Student: The target is a zinc finger CGNR domain-containing protein from Actinoplanes: MVWHAGRVELDQHWLSYVHDAFALANAVGPAFAHGKPHLSSPGEAAAVAVPRLPVLTDADARTLDDTGRELWQILRDVAADNAAAAADPVGGGAAAAERLNVLMGRVDARPRMVRNGAAGHWHLHFRSAAGGEGMRWSANLAVAAGMLLGSGDFVRVKGCQAARCERVFLDGTRNRSQQFCSTRCQDRVKASAHRERRRAETGAAS

The starting nanobody is: DVQLVESGGGLVQPGGSLRLSCAASESISSFGMMAWYRQGPGEQRELVAVIFGEVITDYADSVKGRFTISRDNAKNMVYLLMSNLRPEDTAVYYCNRSEQGPWGQGTQVTVSS

Co-folded model of the target and the binder:
Amino acid sequence: MVWHAGRVELDQHWLSYVHDAFALANAVGPAFAHGKPHLSSPGEAAAVAVPRLPVLTDADARTLDDTGRELWQILRDVAADNAAAAADPVGGGAAAAERLNVLMGRVDARPRMVRNGAAGHWHLHFRSAAGGEGMRWSANLAVAAGMLLGSGDFVRVKGCQAARCERVFLDGTRNRSQQFCSTRCQDRVKASAHRERRRAETGAAS
Amino acid sequence: DVQLVESGGGLVQPGGSLRLSCAASESISSFGMMAWYRQGPGEQRELVAVIFGEVITDYADSVKGRFTISRDNAKNMVYLLMSNLRPEDTAVYYCNRSEQGPWGQGTQVTVSS
């Protein structure tokens, strides 16, 4: 990439929000997860998926559910582009980037200089000027997704390859060889392959 | 209830090295985020290093270039290699997945001249 010097760096602050963005997306977006229908409970999924969230109003929880569904779709699209680019390394990402721009606009993700008390240092946040906690968190999660996509690590965004799992994940392995969102799905695929082999052995013999 | 047990702390001279270990009582997702925190005397607990998966890492500015976080997924272990230790690195060190706890007992690192 000719413009590597201009790429966004993911520091520990933004990596924490990236983690939360994937957690929220997977809590509300998939129809299937871990081999089962995924039943999201509107308004509850965010609090369970992102434990550091404050207590939310119902309106804030709905805002976060909507944000999570959009983030899931964005990350799914990136994962699909990355899978296609493995055969052709050029292209992809324009639709996901534009959808993310729309989301950041909708949640009013504006840069603001803030500090923690009069003695605190000034730092940059991305948040709605007028919104409640739902909008504030949605803005930071959307910006974190943008920082991931603008970093060299966007190629590590993947979809789970296990049957009946629509979860997305960030592949942090050295050789980018992770195929499943979790060891649960990895074990489930191993168990399914074992049963298929046994059925083929017994079915072929009769 | 996953418990995280920190070990490897001790007393060292400035410029010395230590390797801290974080062991889980049960399997931790090898694909998630793990972090080291520290709390000095009279200080708030601060994030020192974070690892996502095996290779996506970052550090507090005060420890960059001296500390290295790593993990061994086969052993359910996370490590913090601390080099060129300074008196200001004196703290109780904790590993965790989030800032909310529960926190382990931690492991004491003391750097004294």

Tutor: Every structure and outcome here is computed, and none is measured.

Student: Is predicted binding better after the binder replacements E54K and V55M, or not?

Tutor: No, it's predicted to be worse. In the starting design, our reference, both CDR2 residues form backbone hydrogen bonds with target G172 and touch target R174. The variant has no reliable pose. Lysine might be repelled by that arginine, but the two replacements can't be judged separately.

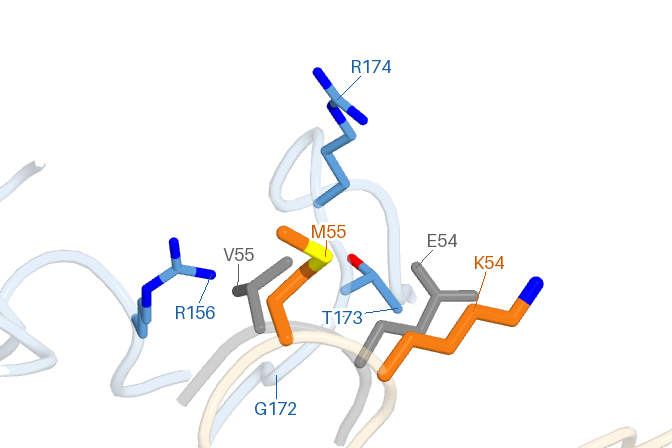
Binder E54K and V55M beside target G172, T173 and R174, with old side chains gray, new ones orange and target residues blue. Dashes in these pictures mark polar contacts in a single prediction; only those that persist from model to model count as bonds in the text.

Student: Briefly, what is the expected effect of V50W with F52V?

Tutor: They are expected to diminish binding. In CDR2, V50 rests against target Q12, and F52 against target H19 and L170. The variant can't be placed with confidence. Plausibly tryptophan crowds one spot while valine leaves a gap at the other.

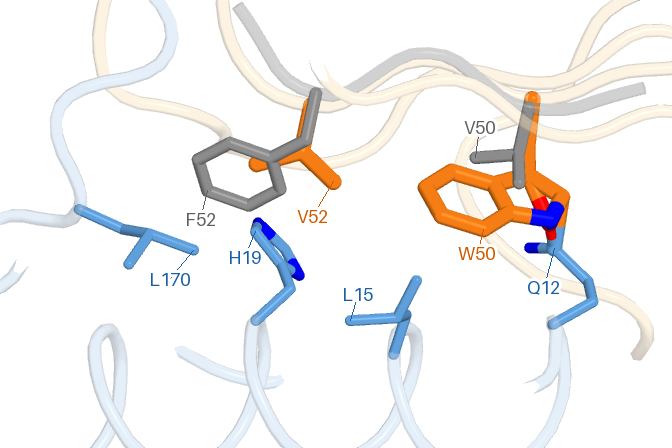
Binder V50W and F52V with target Q12, L15, H19 and L170.

Student: How does a variant with G53H and D58Q bind compared with the reference?

Tutor: It is predicted to bind more weakly. Binder G53 grazes target G172, while binder D58 lies against target D11 and Q12 and hydrogen-bonds to the latter's backbone. No dependable pose emerges, so crowding of CDR2 by histidine is only a guess.

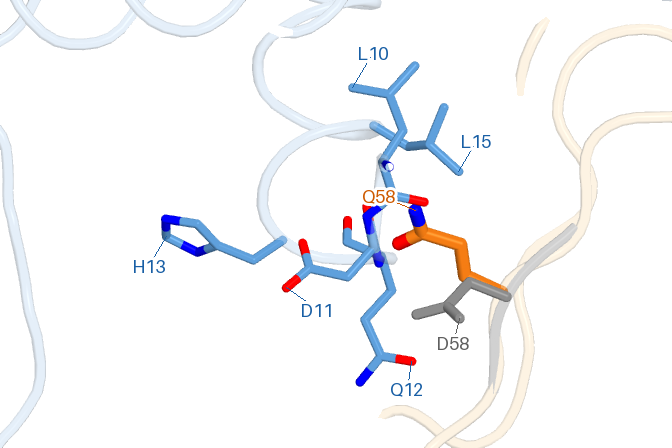
Binder D58Q, laid onto the reference pose, near target D11 and Q12.

Student: Is a variant with F52D and D58E going to bind worse?

Tutor: Yes, worse, by prediction, and its placement is uncertain. Binder position 58 keeps its charge but lengthens, while position 52 trades an aromatic ring for a carboxylate, which is probably costly to bury against target L170.

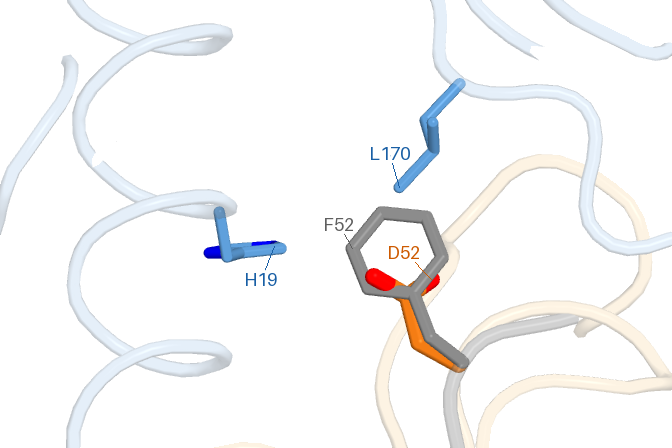
Binder F52D, laid onto the reference pose, near target H19 and L170.

Student: Are E54Q and Q100D likely to harm binding?

Tutor: Yes, they're predicted to be harmful. Binder E54 lies along target G172 to R174, and Q100 in CDR3 leans on target P51. The pair removes a negative charge from one loop and adds one to another, but without a trustworthy pose the cause stays open.

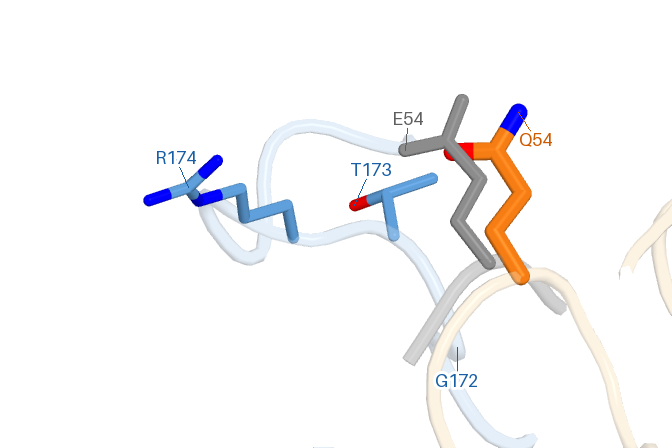
Binder E54Q with target G172, T173 and R174.

Student: Is binding better after F31E, or not?

Tutor: Not better; it's predicted to be about unchanged, so the reference stays. F31 in CDR1 covers target Q178, C181, S182 and T183, whereas glutamate only brushes target H19 and S182. Apparently the ring's packing adds little.

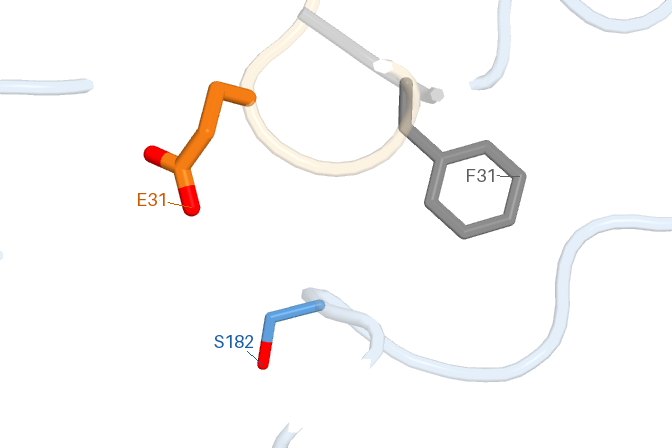
Binder F31E near target S182, with the old binder laid onto the new pose.

Student: What is the expected effect of F31E together with M33L?

Tutor: They are expected to enhance binding, and this becomes the reference. Binder E31 rests on target S182, and L33, also in CDR1, meets target S16 and H19 as methionine does. Since F31E alone is neutral, the gain points to M33L, at least alongside E31. Leucine is less flexible and may lose less freedom on binding.

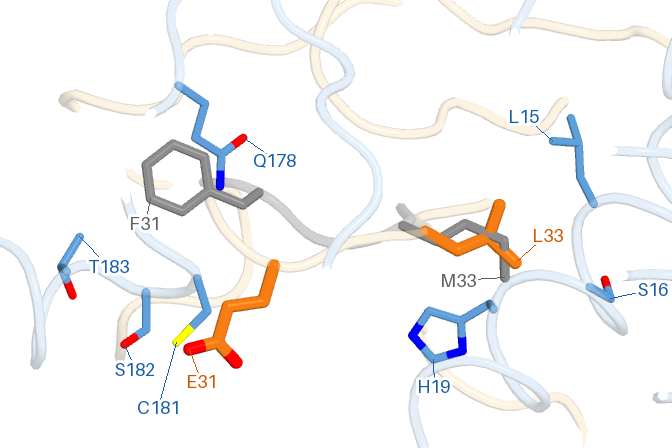
Binder F31E and M33L with target S16, H19 and S182.

Student: How does a variant with L33T and D58N compare with this new reference?

Tutor: It is predicted to bind far more weakly, with no convincing pose. Threonine offers less hydrophobic surface to target S16 and H19, and asparagine changes the hydrogen-bonding options beside target Q12. Either could be responsible.

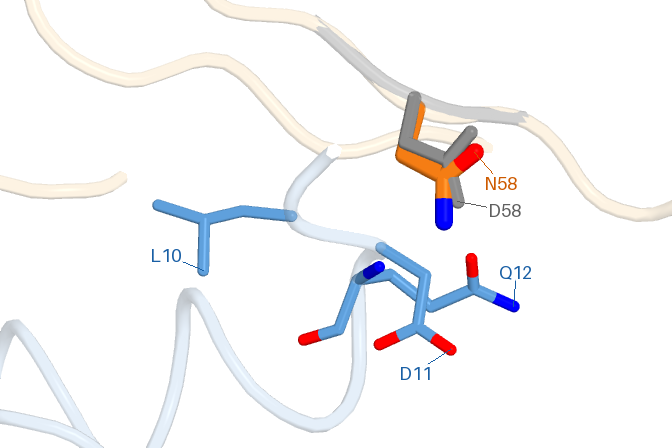
Binder D58N, laid onto the reference pose, near target L10, D11 and Q12.

Student: Will a variant with G53S and S98L bind worse?

Tutor: Yes, the prediction is worse. Binder S53 now presses on target G172, and position 98 in CDR3 goes from skimming target R52 to lying against target S16 and H19. Added contact doesn't explain the loss. Perhaps the loop needs glycine's flexibility, or leucine suits that polar patch poorly.

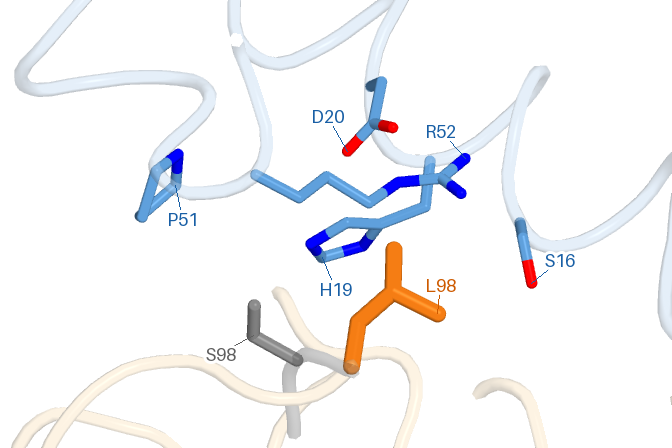
Binder S98L with target S16, H19, D20 and R52.

Student: Are L33P and V55P likely to be harmful?

Tutor: Yes, very harmful in the prediction, which finds no reliable pose. In the reference, binder L33 touches target S16 and H19, and binder V55 pairs its backbone with target G172. Proline lacks an amide hydrogen and restricts the backbone, so it could distort either site.

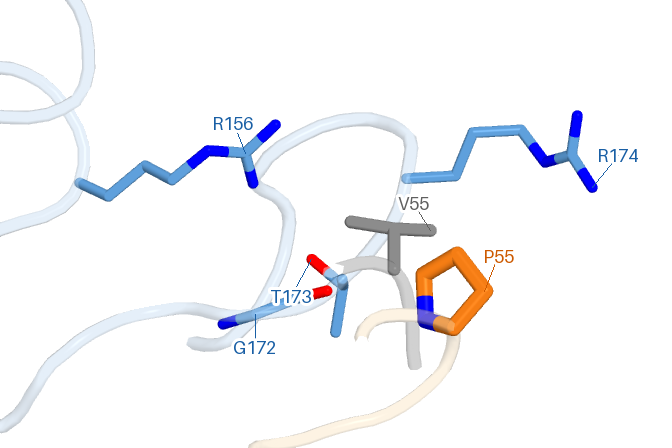
Binder V55P with target G172, T173 and R174.

Student: Is binding better after S30N and Q100R, or not?

Tutor: Better, yes, as modelled, and both are carried forward. Position 30 in CDR1 loses its faint touch on target T183. Binder position 100, previously just reaching target P51, now hydrogen-bonds to target S16, lies against H19 and forms a salt bridge with D20. That may outweigh the like charge of nearby target R52, though this step doesn't isolate the arginine.

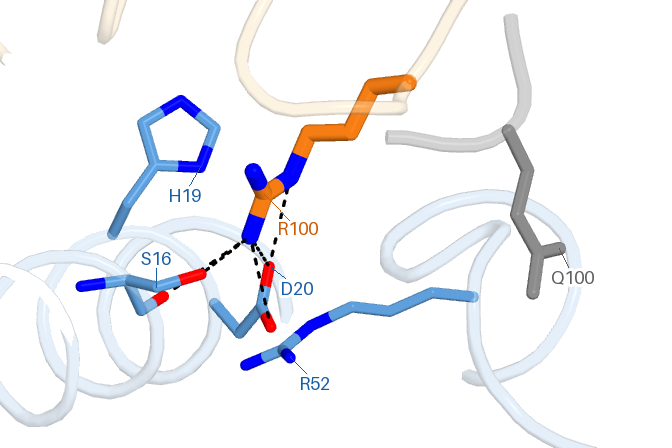
Binder Q100R with target S16, H19, D20 and R52, the old binder laid onto the new pose.

Student: In short, what should D58A do to binding?

Tutor: It is expected to enhance binding, and it joins the reference. Alanine gives up the hydrogen bond to target Q12, but keeps touching D11 and Q12 and reaches L15. Removing a negative charge beside target D11 may help, as may the smaller size.

Elsewhere, framework L47 gains a backbone hydrogen bond to target Q12 and contact with H13, and binder K64 gains a salt bridge with target E9. Binder L33 loses target S16, and binder R100 loses a hydrogen bond to S16 and its packing against H19.

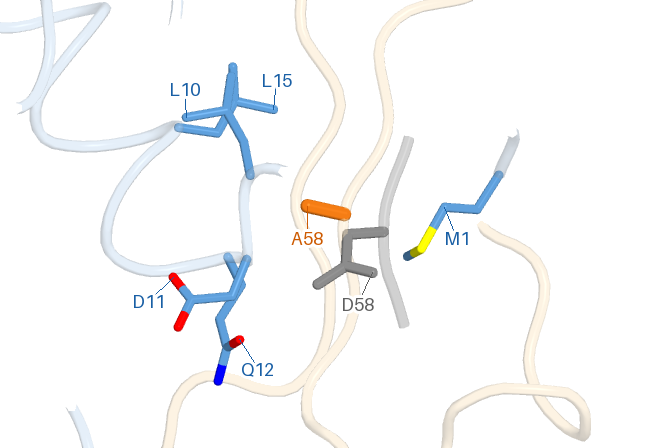
Binder D58A with target D11, Q12 and L15.

Student: How does a variant with V50I and G53N compare with the reference?

Tutor: It is predicted to bind far more weakly. Binder I50 adds target S16 to valine's contacts with Q12 and L15. Binder N53, where glycine hardly touches, meets target G172 and T173 and hydrogen-bonds to Q178. However, binder L47 loses target H13, and binder E99 loses its salt bridge with target R52. The extra bulk may shift the whole fit.

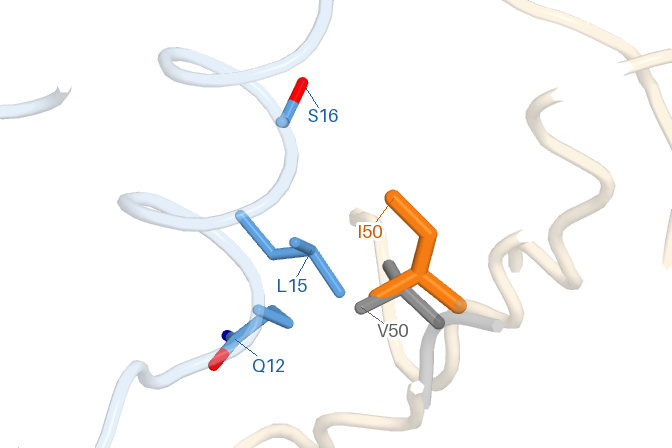
Binder V50I with target Q12, L15 and S16.

Student: Is a variant with E31F and R100G going to bind worse?

Tutor: No, about equally by prediction, so neither is kept. Binder E31 has only glancing contacts, including target S182, and F31 holds none steadily. By now binder R100 just rests on target P51, which glycine scarcely reaches. Neither side chain seems essential here, although opposing effects could cancel.

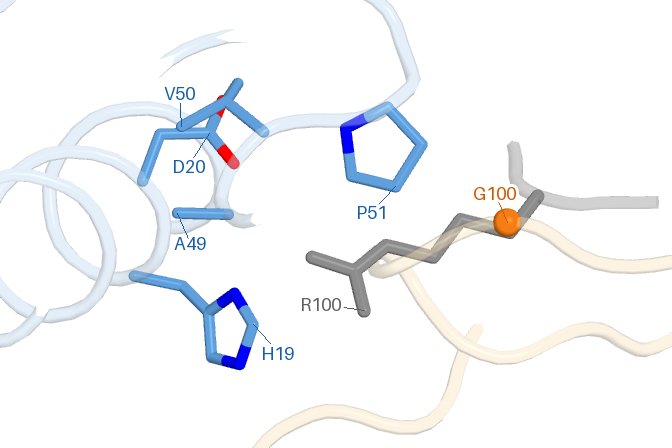
Binder R100G with target H19, D20 and P51.

Student: Are Y59S and G101R likely to be harmful?

Tutor: No, they're predicted to be beneficial, and both enter the reference. Position 59 in CDR2 only grazes target Q12 with either side chain, and position 101 in CDR3 has no lasting target contact before or after. The contacts don't explain this gain.

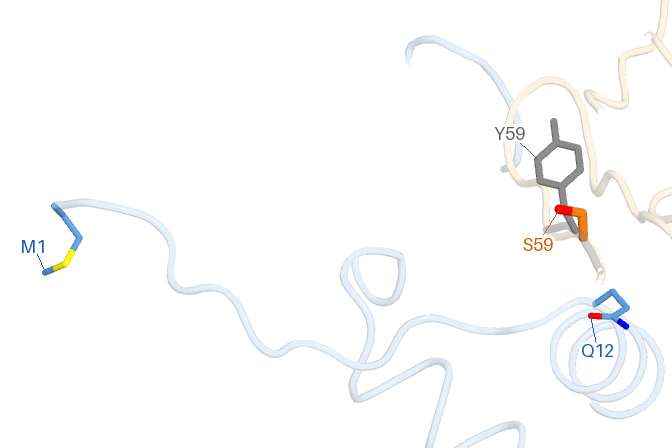
Binder Y59S with target M1 and Q12.

Student: Is binding better after F52R and S59G, or not?

Tutor: No, it's predicted to be far worse, with no credible pose. Arginine puts a charge where binder F52 meets target H19 and L170, which probably spoils the packing. Binder S59 hardly touches target Q12, but glycine there could loosen the backbone.

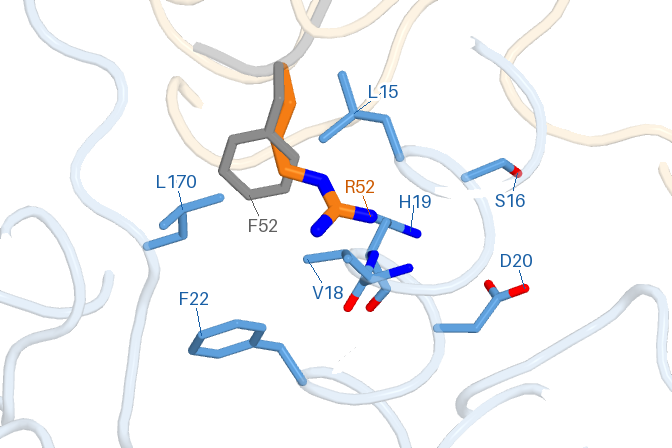
Binder F52R, laid onto the reference pose, near target L15, H19 and L170.

Student: What is the expected effect of I56W with A58R?

Tutor: They are expected to diminish binding. In CDR2, W56 keeps isoleucine's contacts with target L15, R156, L170 and G172 and adds a hydrogen bond to D153. Binder R58 still meets target D11 and Q12 and bonds to the backbone of L10. The contacts offer no clear cause, though fitting in such large side chains may cost more than the bonds return.

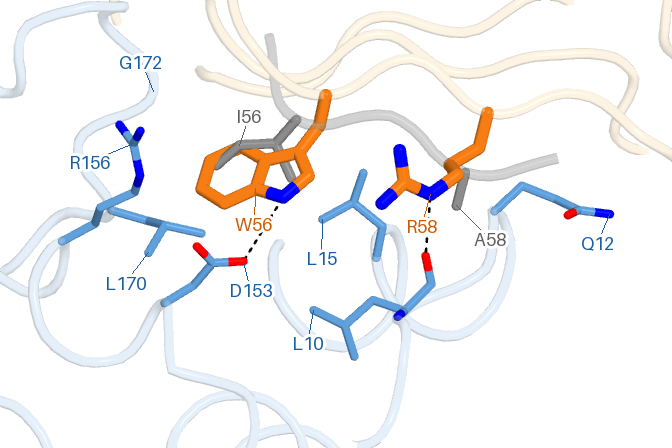
Binder I56W and A58R with target L10, Q12, L15, D153 and L170.

Student: How does a variant with S98N and E99G bind compared with the reference?

Tutor: It is predicted to bind more tightly, and both are kept. Binder S98 only brushes target H19, D20 and R52, whereas N98 hydrogen-bonds to target S16, H19 and D20. Binder G99 gives up glutamate's salt bridge with target R52. An amide both donates and accepts hydrogen bonds, which plausibly suits this polar patch, though glycine may also help the loop settle.

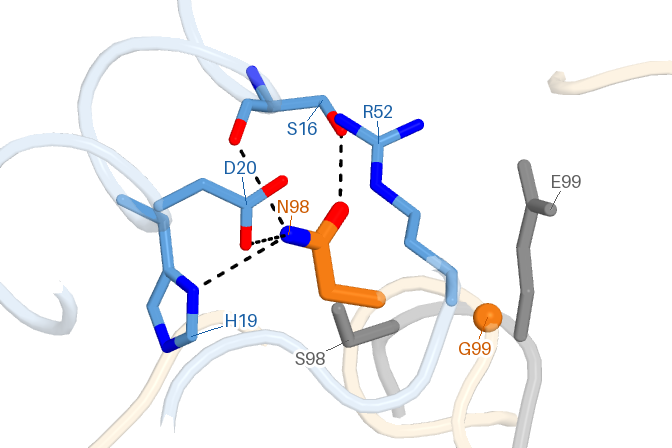
Binder S98N and E99G with target S16, H19, D20 and R52.

Student: Which design is best overall?

Tutor: The one from that step: DVQLVESGGGLVQPGGSLRLSCAASESISNEGLMAWYRQGPGEQRELVAVIFGEVITASADSVKGRFTISRDNAKNMVYLLMSNLRPEDTAVYYCNRNGRRPWGQGTQVTVSS

It carries S30N, F31E, M33L, D58A, Y59S, S98N, E99G, Q100R and G101R. It is predicted to bind far better than the start, with a confidently modelled interface.

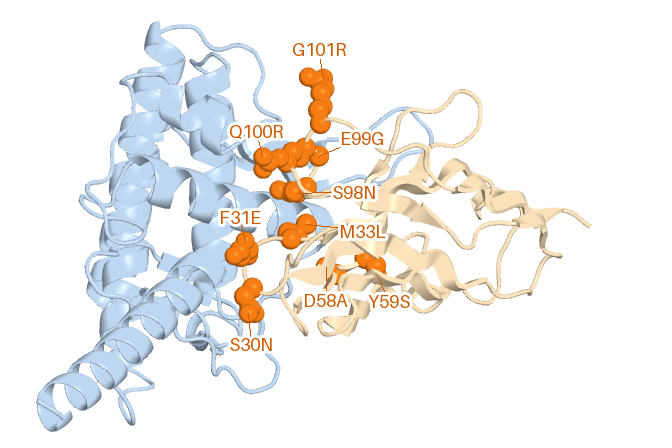
The whole final complex, with the target pale blue, the binder pale orange and side chains that differ from the start as orange spheres.

Student: So what does this target want from a binder?

Tutor: The predictions favor an interface built around CDR2. Binder E54 and V55 pair their backbones with target G172, aromatic F52 covers target H19 and L170, and the moderately sized hydrophobic V50 and I56 meet target L15. Around target Q12, they favor a small, uncharged alanine at binder position 58, supported by framework L47. Along the target helix bearing S16, H19 and D20, they favor leucine at binder position 33 and a hydrogen-bonding asparagine at 98, paired with glycine at 99. Binder positions 31 and 100 appear more tolerant.

They disfavor variants with charged or small residues at binder position 52, anything larger than glycine at 53, extra bulk at 50, 56 or 58, or proline at 33 or 55. Those warnings all come from paired replacements, so individual blame is uncertain. Several such variants touch the target in new places and are still predicted to bind worse, so avoid adding bulk merely to gain contacts.